Changes to a nanobody against a Magnetospirillum integrase DNA-binding domain-containing protein

The starting design is a 120-residue nanobody that sets all three CDR loops against its target, an integrase DNA-binding domain-containing protein from an unclassified Magnetospirillum, possibly represented here by a single domain.

Target sequence: MAKKSAHGEAFLTYFHAKRGVLMSCHEDGVTLYRTPFSNGWKLFARKKADWTIEDWKAAKRRSAEQQPWWAREIRTLPSRATLQRWLEDSMCEATCGADVEHDGYGPGGSPSWLLALHLI

Starting nanobody: QVQLQESGGGLVQAGGSLRLSCAASGSDFVFMRFGWYRQAPGKQRELVAHSISAHITNYADSVKGRFTISRDNAKNTVYLQMNSLKPEDTAVYYCNAQGLSKYLPSTDYWGQGTQVTVSS

Folding the sequences together gives this model.
């Protein structure tokens, strides 16, 4: 309860492909992350004191723009229940929504969600 | 906490077959990768077979075509079917489980091992 009231709405949300997590960057200089397993948002980092908020926000926007093309539009993650269903099945979805094998890629090269989340 | 119990080991003649079982107790079976490892006297423990999911498996070169790893999600059990056994397969066989993601509460777990002895 308290942590949600402390940060408000994010100015930036992006998927960090190398880490396999969704990032949420806030006007108060806080970055939070989330996975399908994290029970909500967790603290990732705070802006260092010697940065202006404006320079920090620009750096965060640059980080989001440097993600692979398939990650740039990701704003939500599959649920734990969806991941369980996919792991029990022979197929899952790619990040674009196409049905693929667990280690497969959709049209245009989007990875399976299992690959994107580093589960495989 | 996950607990692993191996069974199915024993003495078998070369060319014969054995099926090892690994019963897993605890939660998160679907979100675990499983492996079978073996250790012969005086040697280091080595990977035999690895199940990343029900549909993604890997094998050591020495066992490809002879051994099959599988899982039964309904029974929370992993199997190693060992065919065309050779004396060099003689070892203690260990079941291993690891969470698919570092964001899951599970850790690296090992069973107690089951002896497999292949006579010529």
């Amino acid at each position: 309860m308290a942590k949600k009231s402390a940060h408000g709405e994010a100015f930036l949300t992006y998927f960090h492909a190398k880490r396999g997590v969704l990032m949420s960057c806030h006007e108060d200089g806080v970055t939070l992350y989330r996975t399908p397993f994290s029970n909500g948002w967790k603290l990732f980092a705070r802006k260092k004191a010697d940065w202006t908020i404006e320079d920090w926000k620009a750096a965060k926007r640059r980080s989001a723009e440097q993600q692979p093309w398939w990650a740039r539009e990701i704003r939500t993650l599959p649920s734990r229940a969806t991941l369980q269903r996919w792991l029990e099945d022979s197929m899952c979805e790619a990040t674009c929504g196409a049905d693929v094998e667990h280690d497969g890629y959709g049209p245009g090269g989007s990875p399976s969600w299992l690959l994107a989340l580093h589960l495989i | 906490q996950v607990q692993l119990q191996e069974s199915g080991g024993g003495l078998v003649q070369a060319g014969g077959s054995l099926r090892l079982s690994c019963a897993a107790s605890g939660s998160d079976f679907v979100f675990m990768r499983f492996g079978w490892y073996r250790q012969a006297p005086g040697k280091q423990r080595e990977l035999v077979a690895h199940s990343i999911s029900a549909h993604i498996t890997n094998y050591a070169d020495s066992v490809k075509g002879r051994f099959t790893i599988s899982r039964d999600n309904a029974k929370n059990t992993v199997y190693l079917q060992m065919n065309s056994l050779k004396p060099e397969d003689t070892a203690v066989y260990y079941c291993n489980a690891q969470g698919l993601s570092k964001y899951l509460p599970s850790t690296d777990y090992w069973g107690q091992g089951t002896q497999v002895t292949v006579s010529s």

All structures and binding effects here come from prediction, and none is measured. Residues are numbered sequentially along each chain, without an antibody numbering scheme.

CDR1 lies along a target helix, where the binder's Asp28 forms a salt bridge with Arg80, and its Val30 rests on Gln84, Leu87 and Glu88. Binder Phe31 sits among target Phe37, Arg80, Leu83, Gln84 and Leu87. CDR2 meets the target loops bearing Asp89, Ser90, His102, Asp103 and Ile120. CDR3 covers target Phe37, Leu87 and Leu119, and its Tyr103 reaches the target's Val21, Tyr33 and Thr35. Every change below is in the binder.

1. Threonine in place of Ser53 is evaluated for its effect on binding, and the predicted call is favorable. This CDR2 serine hydrogen-bonds to target His102. Threonine keeps that bond and also touches target Leu87, so its extra methyl group probably adds nonpolar contact while the hydroxyl does the same job. This variant becomes the running best.

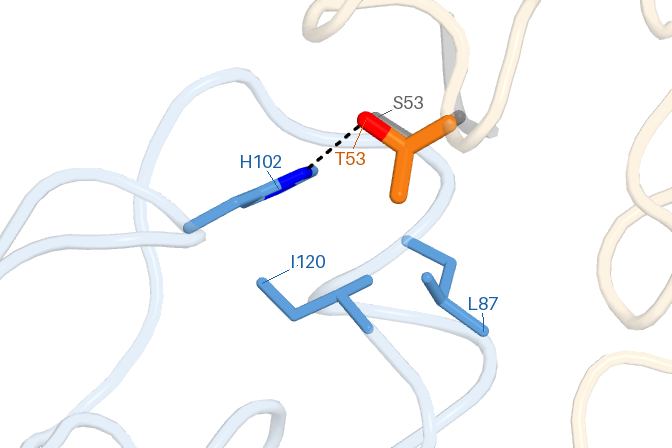
Threonine in place of Ser53, with the old side chain gray, the new one orange, and target Leu87, His102 and Ile120 blue. Here and below, any dashes link polar atoms that lie close in one sampled model; a bond that most other predictions lack is treated as absent in the text.

2. So, glutamine in place of Ile56 and asparagine in place of Leu104, versus the running best: the variant is predicted to bind far more weakly. Position 56 trades packing against target His102, Asp103 and Ile120 for a hydrogen bond to Asp103. Position 104 leaves target Phe37 and bonds to the His118 backbone. Other hydrogen bonds appear, while the one from binder Arg33 to the backbone of target Leu119 goes. The new polar contacts apparently cannot repay the lost hydrophobic burial.

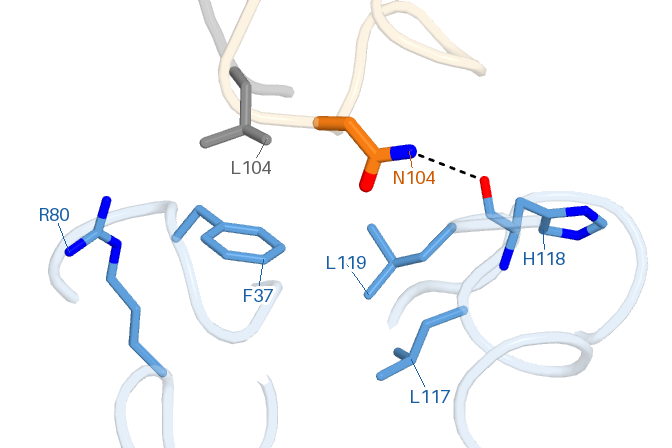
Asparagine in place of Leu104, shown with target Phe37, His118 and Leu119.

3. With glycine in place of His55 and glutamate in place of Ser106, the modelled complex seems far more loosely bound. His55 lies against target Asp89, Ser90 and His102 and hydrogen-bonds to the Asp89 backbone, and glycine keeps none of this. Position 106 has no lasting target contact in either form. That makes the missing ring the likelier cause, although the glutamate may contribute.

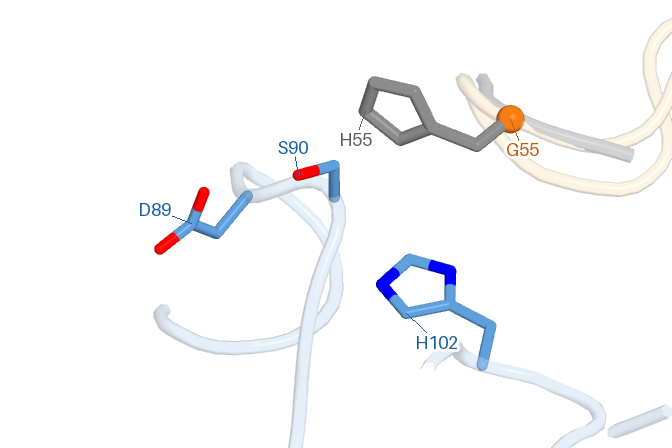
Glycine in place of His55, shown with target Asp89, Ser90 and His102.

4. Incorporating leucine in place of Phe31 and histidine in place of Tyr103 is expected to reduce affinity sharply. In the running best, Phe31 fits between the target helix and Phe37, while Tyr103 covers target Val21, Tyr33 and Thr35. The variant cannot be placed reliably on the target, so its contacts are unknown. Shrinking both aromatics plausibly removes too much packing.

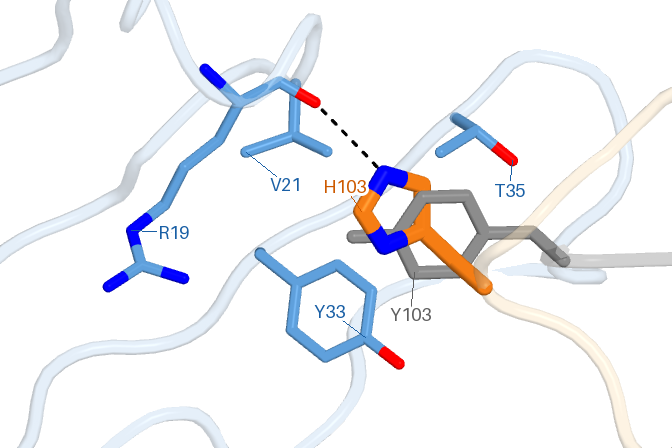
Histidine in place of Tyr103, shown with target Arg19, Val21, Tyr33 and Thr35.

5. Let's talk about histidine in place of Ile56 and tyrosine in place of Ser101. Together they badly hurt predicted binding. Tyr101 keeps the serine's contact with target Phe37, adds Thr35 and Leu119, and hydrogen-bonds to the backbone at Arg19 and Gly20. His56, however, retains only target His102. The binder also loses the contact of Ile52 with target Ile120, and the hydrogen bonds made by Arg33 and Thr53. Gains at CDR3 seem to be outweighed by a poorer fit around CDR2.

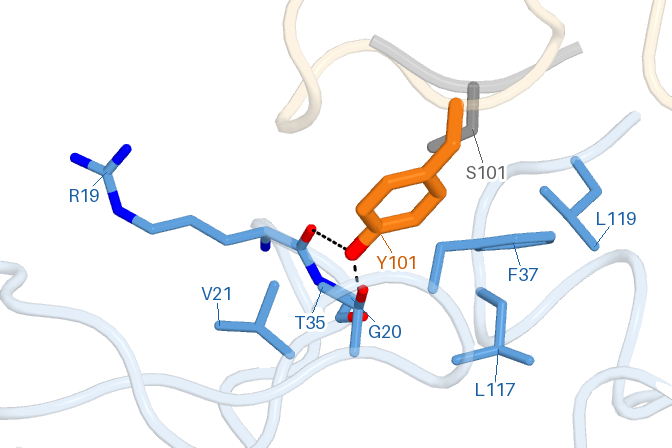
Tyrosine in place of Ser101, shown with target Arg19, Gly20, Thr35, Phe37 and Leu119.

6. Phenylalanine in place of Ile52 and asparagine in place of Tyr103 are evaluated together, and the computed call is strongly unfavorable. Ile52 normally leans on target Ile120, and Tyr103 on the patch around target Val21. No dependable binding geometry emerges for the variant. The phenylalanine could crowd its site, or the asparagine could be too short and polar to replace a ring.

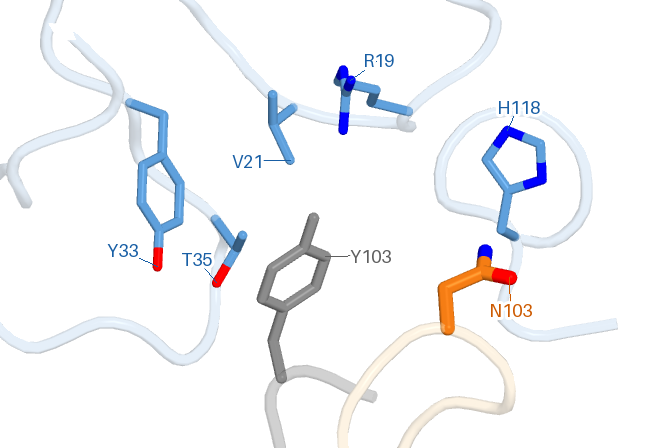
Asparagine in place of Tyr103, laid onto the earlier design's pose, with target Val21, Tyr33 and Thr35.

7. So, leucine in place of Val30 and isoleucine in place of Leu104, against the running best: modelled binding is much weaker. Leu30 still meets target Gln84 and Glu88 but loses Leu87. Ile104 stays on target Phe37, although binder Ser101 slips off it. These modest shifts do not fully explain so large a loss, but they suggest that shape matters even among similar hydrophobic residues.

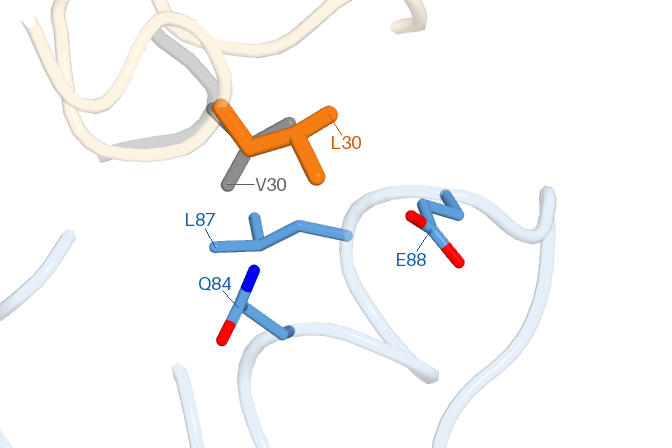
Leucine in place of Val30, shown with target Gln84, Leu87 and Glu88.

8. With tyrosine in place of His55 and asparagine in place of Ser106, the predicted complex seems more tightly bound. Tyrosine covers target Asp89, Ser90 and His102 as histidine does, but without the hydrogen bond to the Asp89 backbone. Position 106 remains off the interface. The larger ring may cover these loops better, though its effect cannot be separated from the asparagine's. Both changes enter the running best.

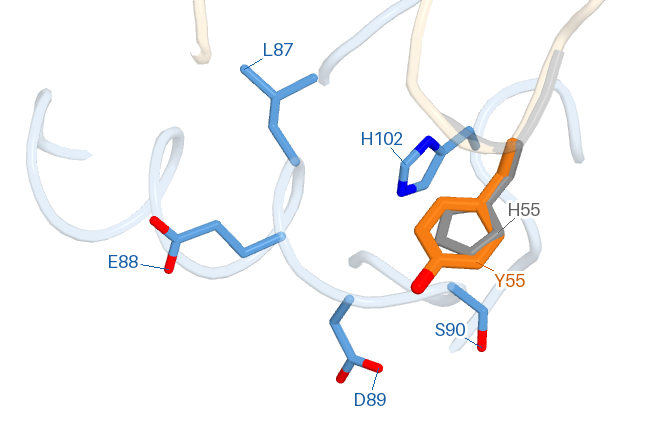
Tyrosine in place of His55, shown with target Asp89, Ser90 and His102.

9. Incorporating tyrosine in place of Phe31 and lysine in place of Leu100 is predicted to reduce affinity greatly. Tyr31 gains a hydrogen bond to the backbone of target Arg80 but loses Gln84. Lys100 keeps target Leu119 and swaps Leu87 for Phe37. The binder's Asp28 salt bridge and Arg33 hydrogen bond both disappear. A hydroxyl and a charge are probably costly to accommodate in this largely hydrophobic centre.

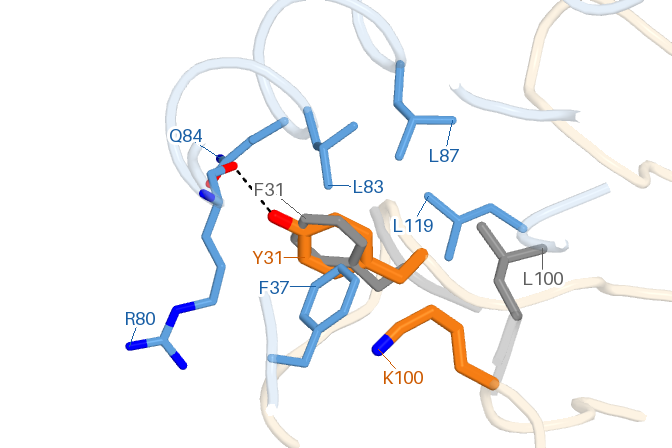
Tyrosine in place of Phe31 and lysine in place of Leu100, with target Phe37, Arg80, Leu87 and Leu119.

10. Consider serine in place of Asp28. It severely hurts computed binding. Aspartate pairs with target Arg80, whereas the short, neutral serine finds no stable partner, and binder Ile56 also loses touch with target Ile120. Because this change comes alone, it is direct evidence that Asp28 matters, most likely through its charge.

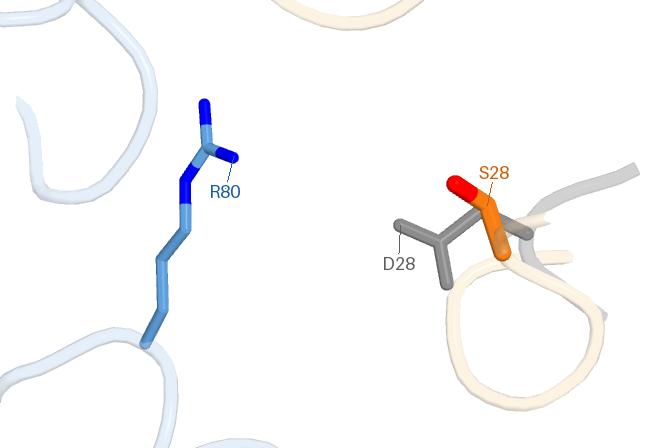
Serine in place of Asp28, shown with target Arg80.

11. Proline in place of Gly99 and glycine in place of Thr107 are assessed together, and the prediction is favorable. Neither CDR3 position makes lasting contact with the target before or after, so contacts do not explain the gain. Proline restricts the backbone and glycine frees it, which might help the loop adopt its bound shape. Both changes are carried into the running best.

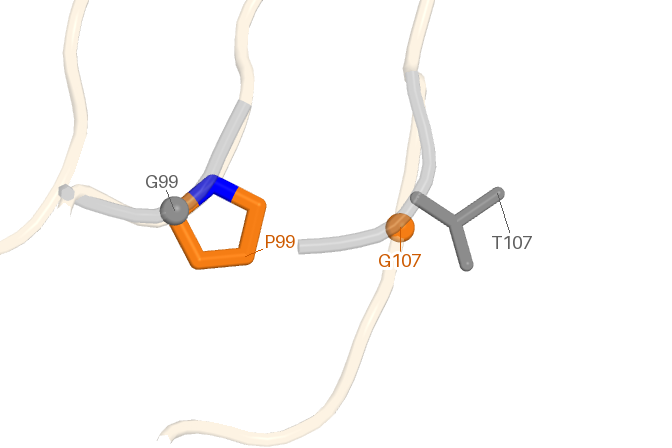
Proline in place of Gly99 and glycine in place of Thr107, with no target residue near enough to draw.

12. Now tyrosine in place of Phe31 and leucine in place of Arg33, versus the running best: the variant is expected to bind far more weakly. Phe31 occupies the hydrophobic site beside the target helix, and Arg33 hydrogen-bonds to the backbone of target Leu119. A leucine side chain cannot make such a bond, but the variant's placement is too uncertain to show what either new residue does.

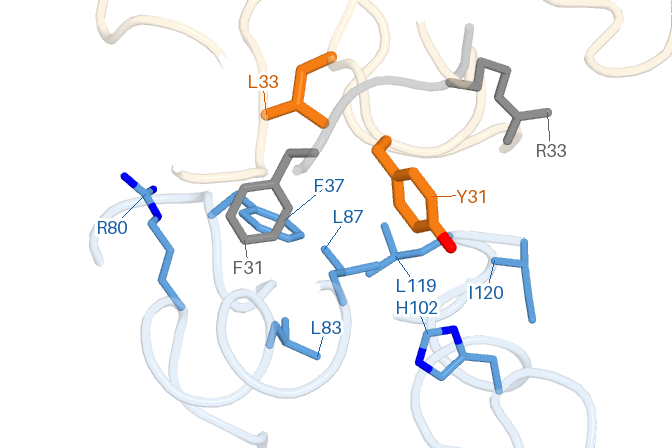
Tyrosine in place of Phe31 and leucine in place of Arg33, with target Phe37, Leu87 and Leu119.

13. With tyrosine in place of Phe31 and leucine in place of Tyr103, the computed complex seems much more loosely bound. Tyr31 bonds to the backbone of target Arg80 and this time loses Leu83. Leu103 reaches only target Thr35, giving up Val21 and Tyr33. Every variant with Tyr31 has fared poorly, which suggests that the site dislikes the hydroxyl, although a second change is always present.

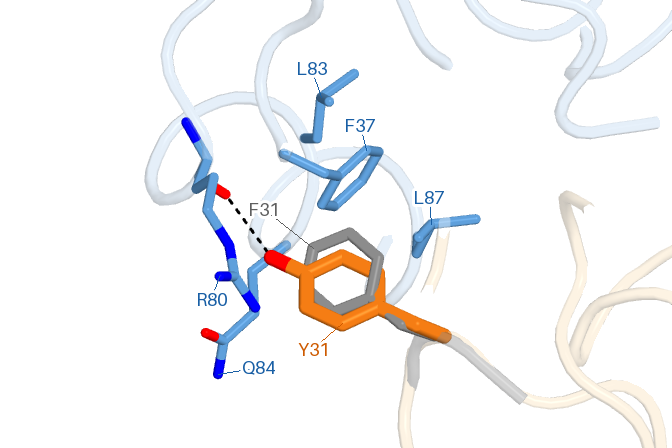
Tyrosine in place of Phe31, shown with target Phe37, Arg80, Leu83, Gln84 and Leu87.

14. Incorporating glycine in place of Tyr55 is predicted to reduce affinity. The ring's packing against target Asp89, Ser90 and His102 dwindles to a glancing contact with His102, and binder Arg33 loses its bond to target Leu119. This single change supports a role for the ring, without settling whether tyrosine is better than the original histidine.

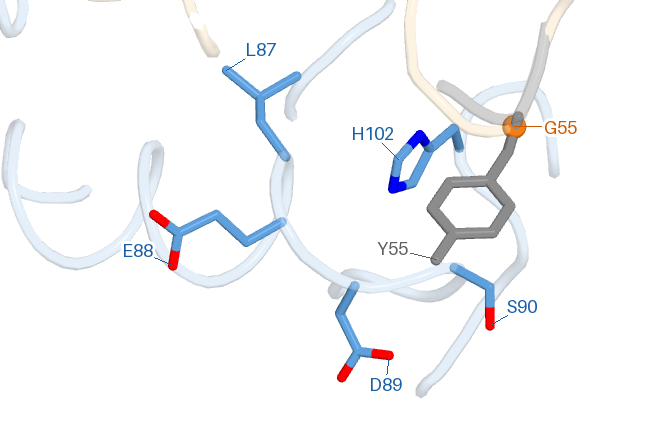
Glycine in place of Tyr55, shown with target Asp89, Ser90 and His102.

15. Let's turn to methionine in place of Phe34 together with glycine in place of Tyr55. The pair greatly hurts modelled binding. The ring's contacts and the Arg33 bond go again, and binder Val30 loses target Glu88. Position 34 has no steady target contact either way, yet the loss exceeds that with glycine alone. Phe34 may therefore support the binding loops from within the nanobody.

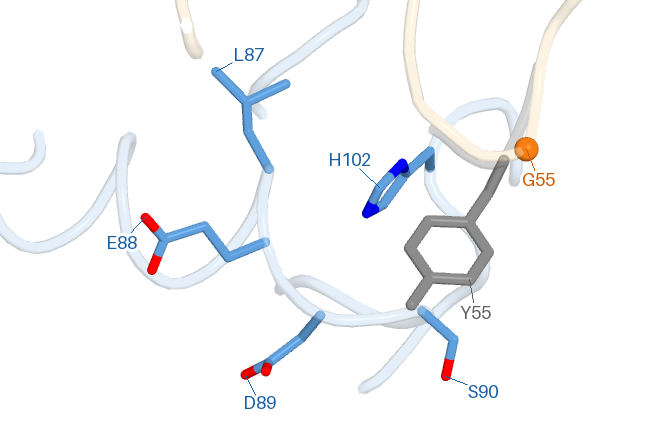
Glycine in place of Tyr55, shown with target Leu87, Glu88, Asp89, Ser90 and His102.

16. Methionine in place of Phe34 and arginine in place of Tyr55 are evaluated, and the predicted call is unfavorable. Met34 stays off the target, and Arg55 keeps only target Ser90 among the tyrosine's partners. Binder Arg33 loses its hydrogen bond, and Ile56 leaves target His102. The setback is milder than with methionine and glycine, so a long, flexible side chain may partly stand in for the ring.

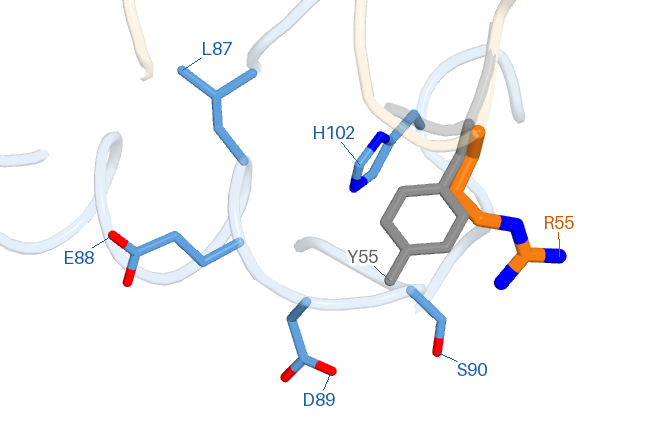
Arginine in place of Tyr55, shown with target Asp89, Ser90 and His102.

17. So, valine in place of Phe31 and isoleucine in place of Ser101, versus the running best: predicted binding is far weaker. Both original residues touch target Phe37, and Phe31 also fits against the helix. The variant has no trustworthy docked arrangement to inspect. Valine may underfill the phenylalanine's site, and isoleucine may be too bulky for the serine's.

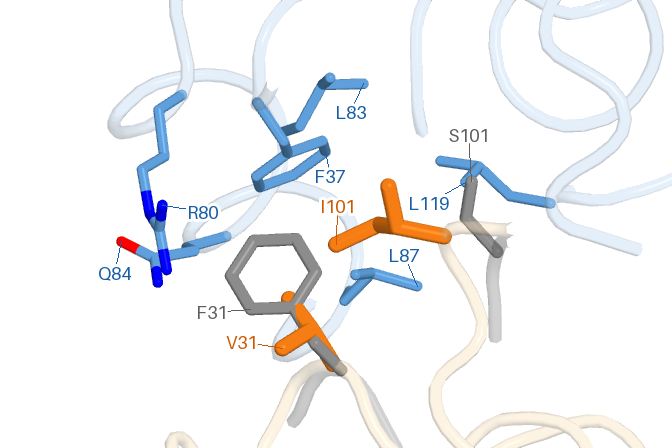
Valine in place of Phe31 and isoleucine in place of Ser101, with target Phe37, Leu83, Leu87 and Leu119.

18. With arginine in place of Gln98, the modelled complex seems about as tightly bound as before. Neither side chain engages the target in a sustained way, so the added charge presumably has little to attract or repel there. The running best keeps its glutamine.

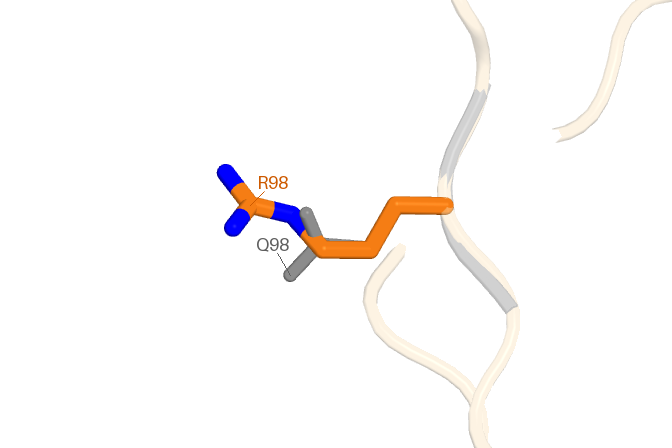
Arginine in place of Gln98, with no target residue near enough to draw.

The overall best is variant 11, which differs from the start by Thr53, Tyr55, Pro99, Asn106 and Gly107. It is predicted to bind far better than the starting nanobody, and its interface is modelled with confidence.

Final nanobody: QVQLQESGGGLVQAGGSLRLSCAASGSDFVFMRFGWYRQAPGKQRELVAHSITAYITNYADSVKGRFTISRDNAKNTVYLQMNSLKPEDTAVYYCNAQPLSKYLPNGDYWGQGTQVTVSS

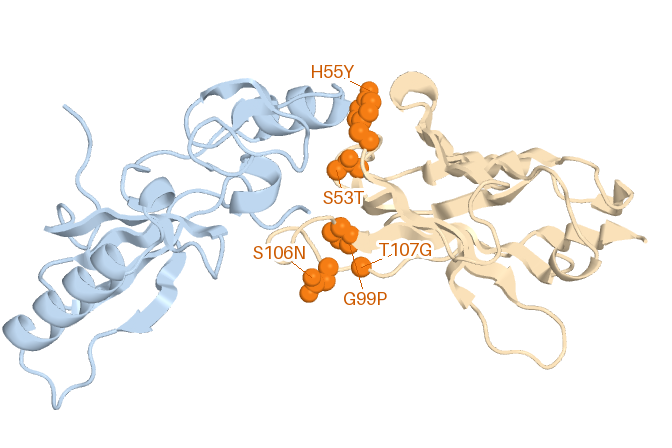
The whole final complex, with the target pale blue, the binder pale orange, and side chains that differ from the start as orange spheres.

The predictions favor a closely fitted hydrophobic centre, with binder Val30, Phe31, Leu100 and Leu104 covering the surface around target Phe37, Leu87 and Leu119, and a small Ser101 alongside. They favor an acidic residue at binder position 28 to pair with target Arg80. The best design also keeps Arg33 bonded to the backbone of target Leu119, and the large ring of Tyr103 over target Val21, Tyr33 and Thr35.

In CDR2, the preference is for threonine at 53, offering a hydroxyl to target His102 and nonpolar surface to Leu87, with an aromatic ring at 55 and isoleucines at 52 and 56. Away from the contacts, Phe34 and the pairing of Pro99 with Gly107 are favored, possibly for loop shape. Among the contacting positions, the evidence is cleanest at 28, 53 and 55, where single changes are tested, and the rest depends on paired changes.

The predictions argue against removing the charge at 28, stripping the ring from 55, shrinking the aromatics at 31 and 103, or putting polar groups into the hydrophobic contacts, even where they make new hydrogen bonds.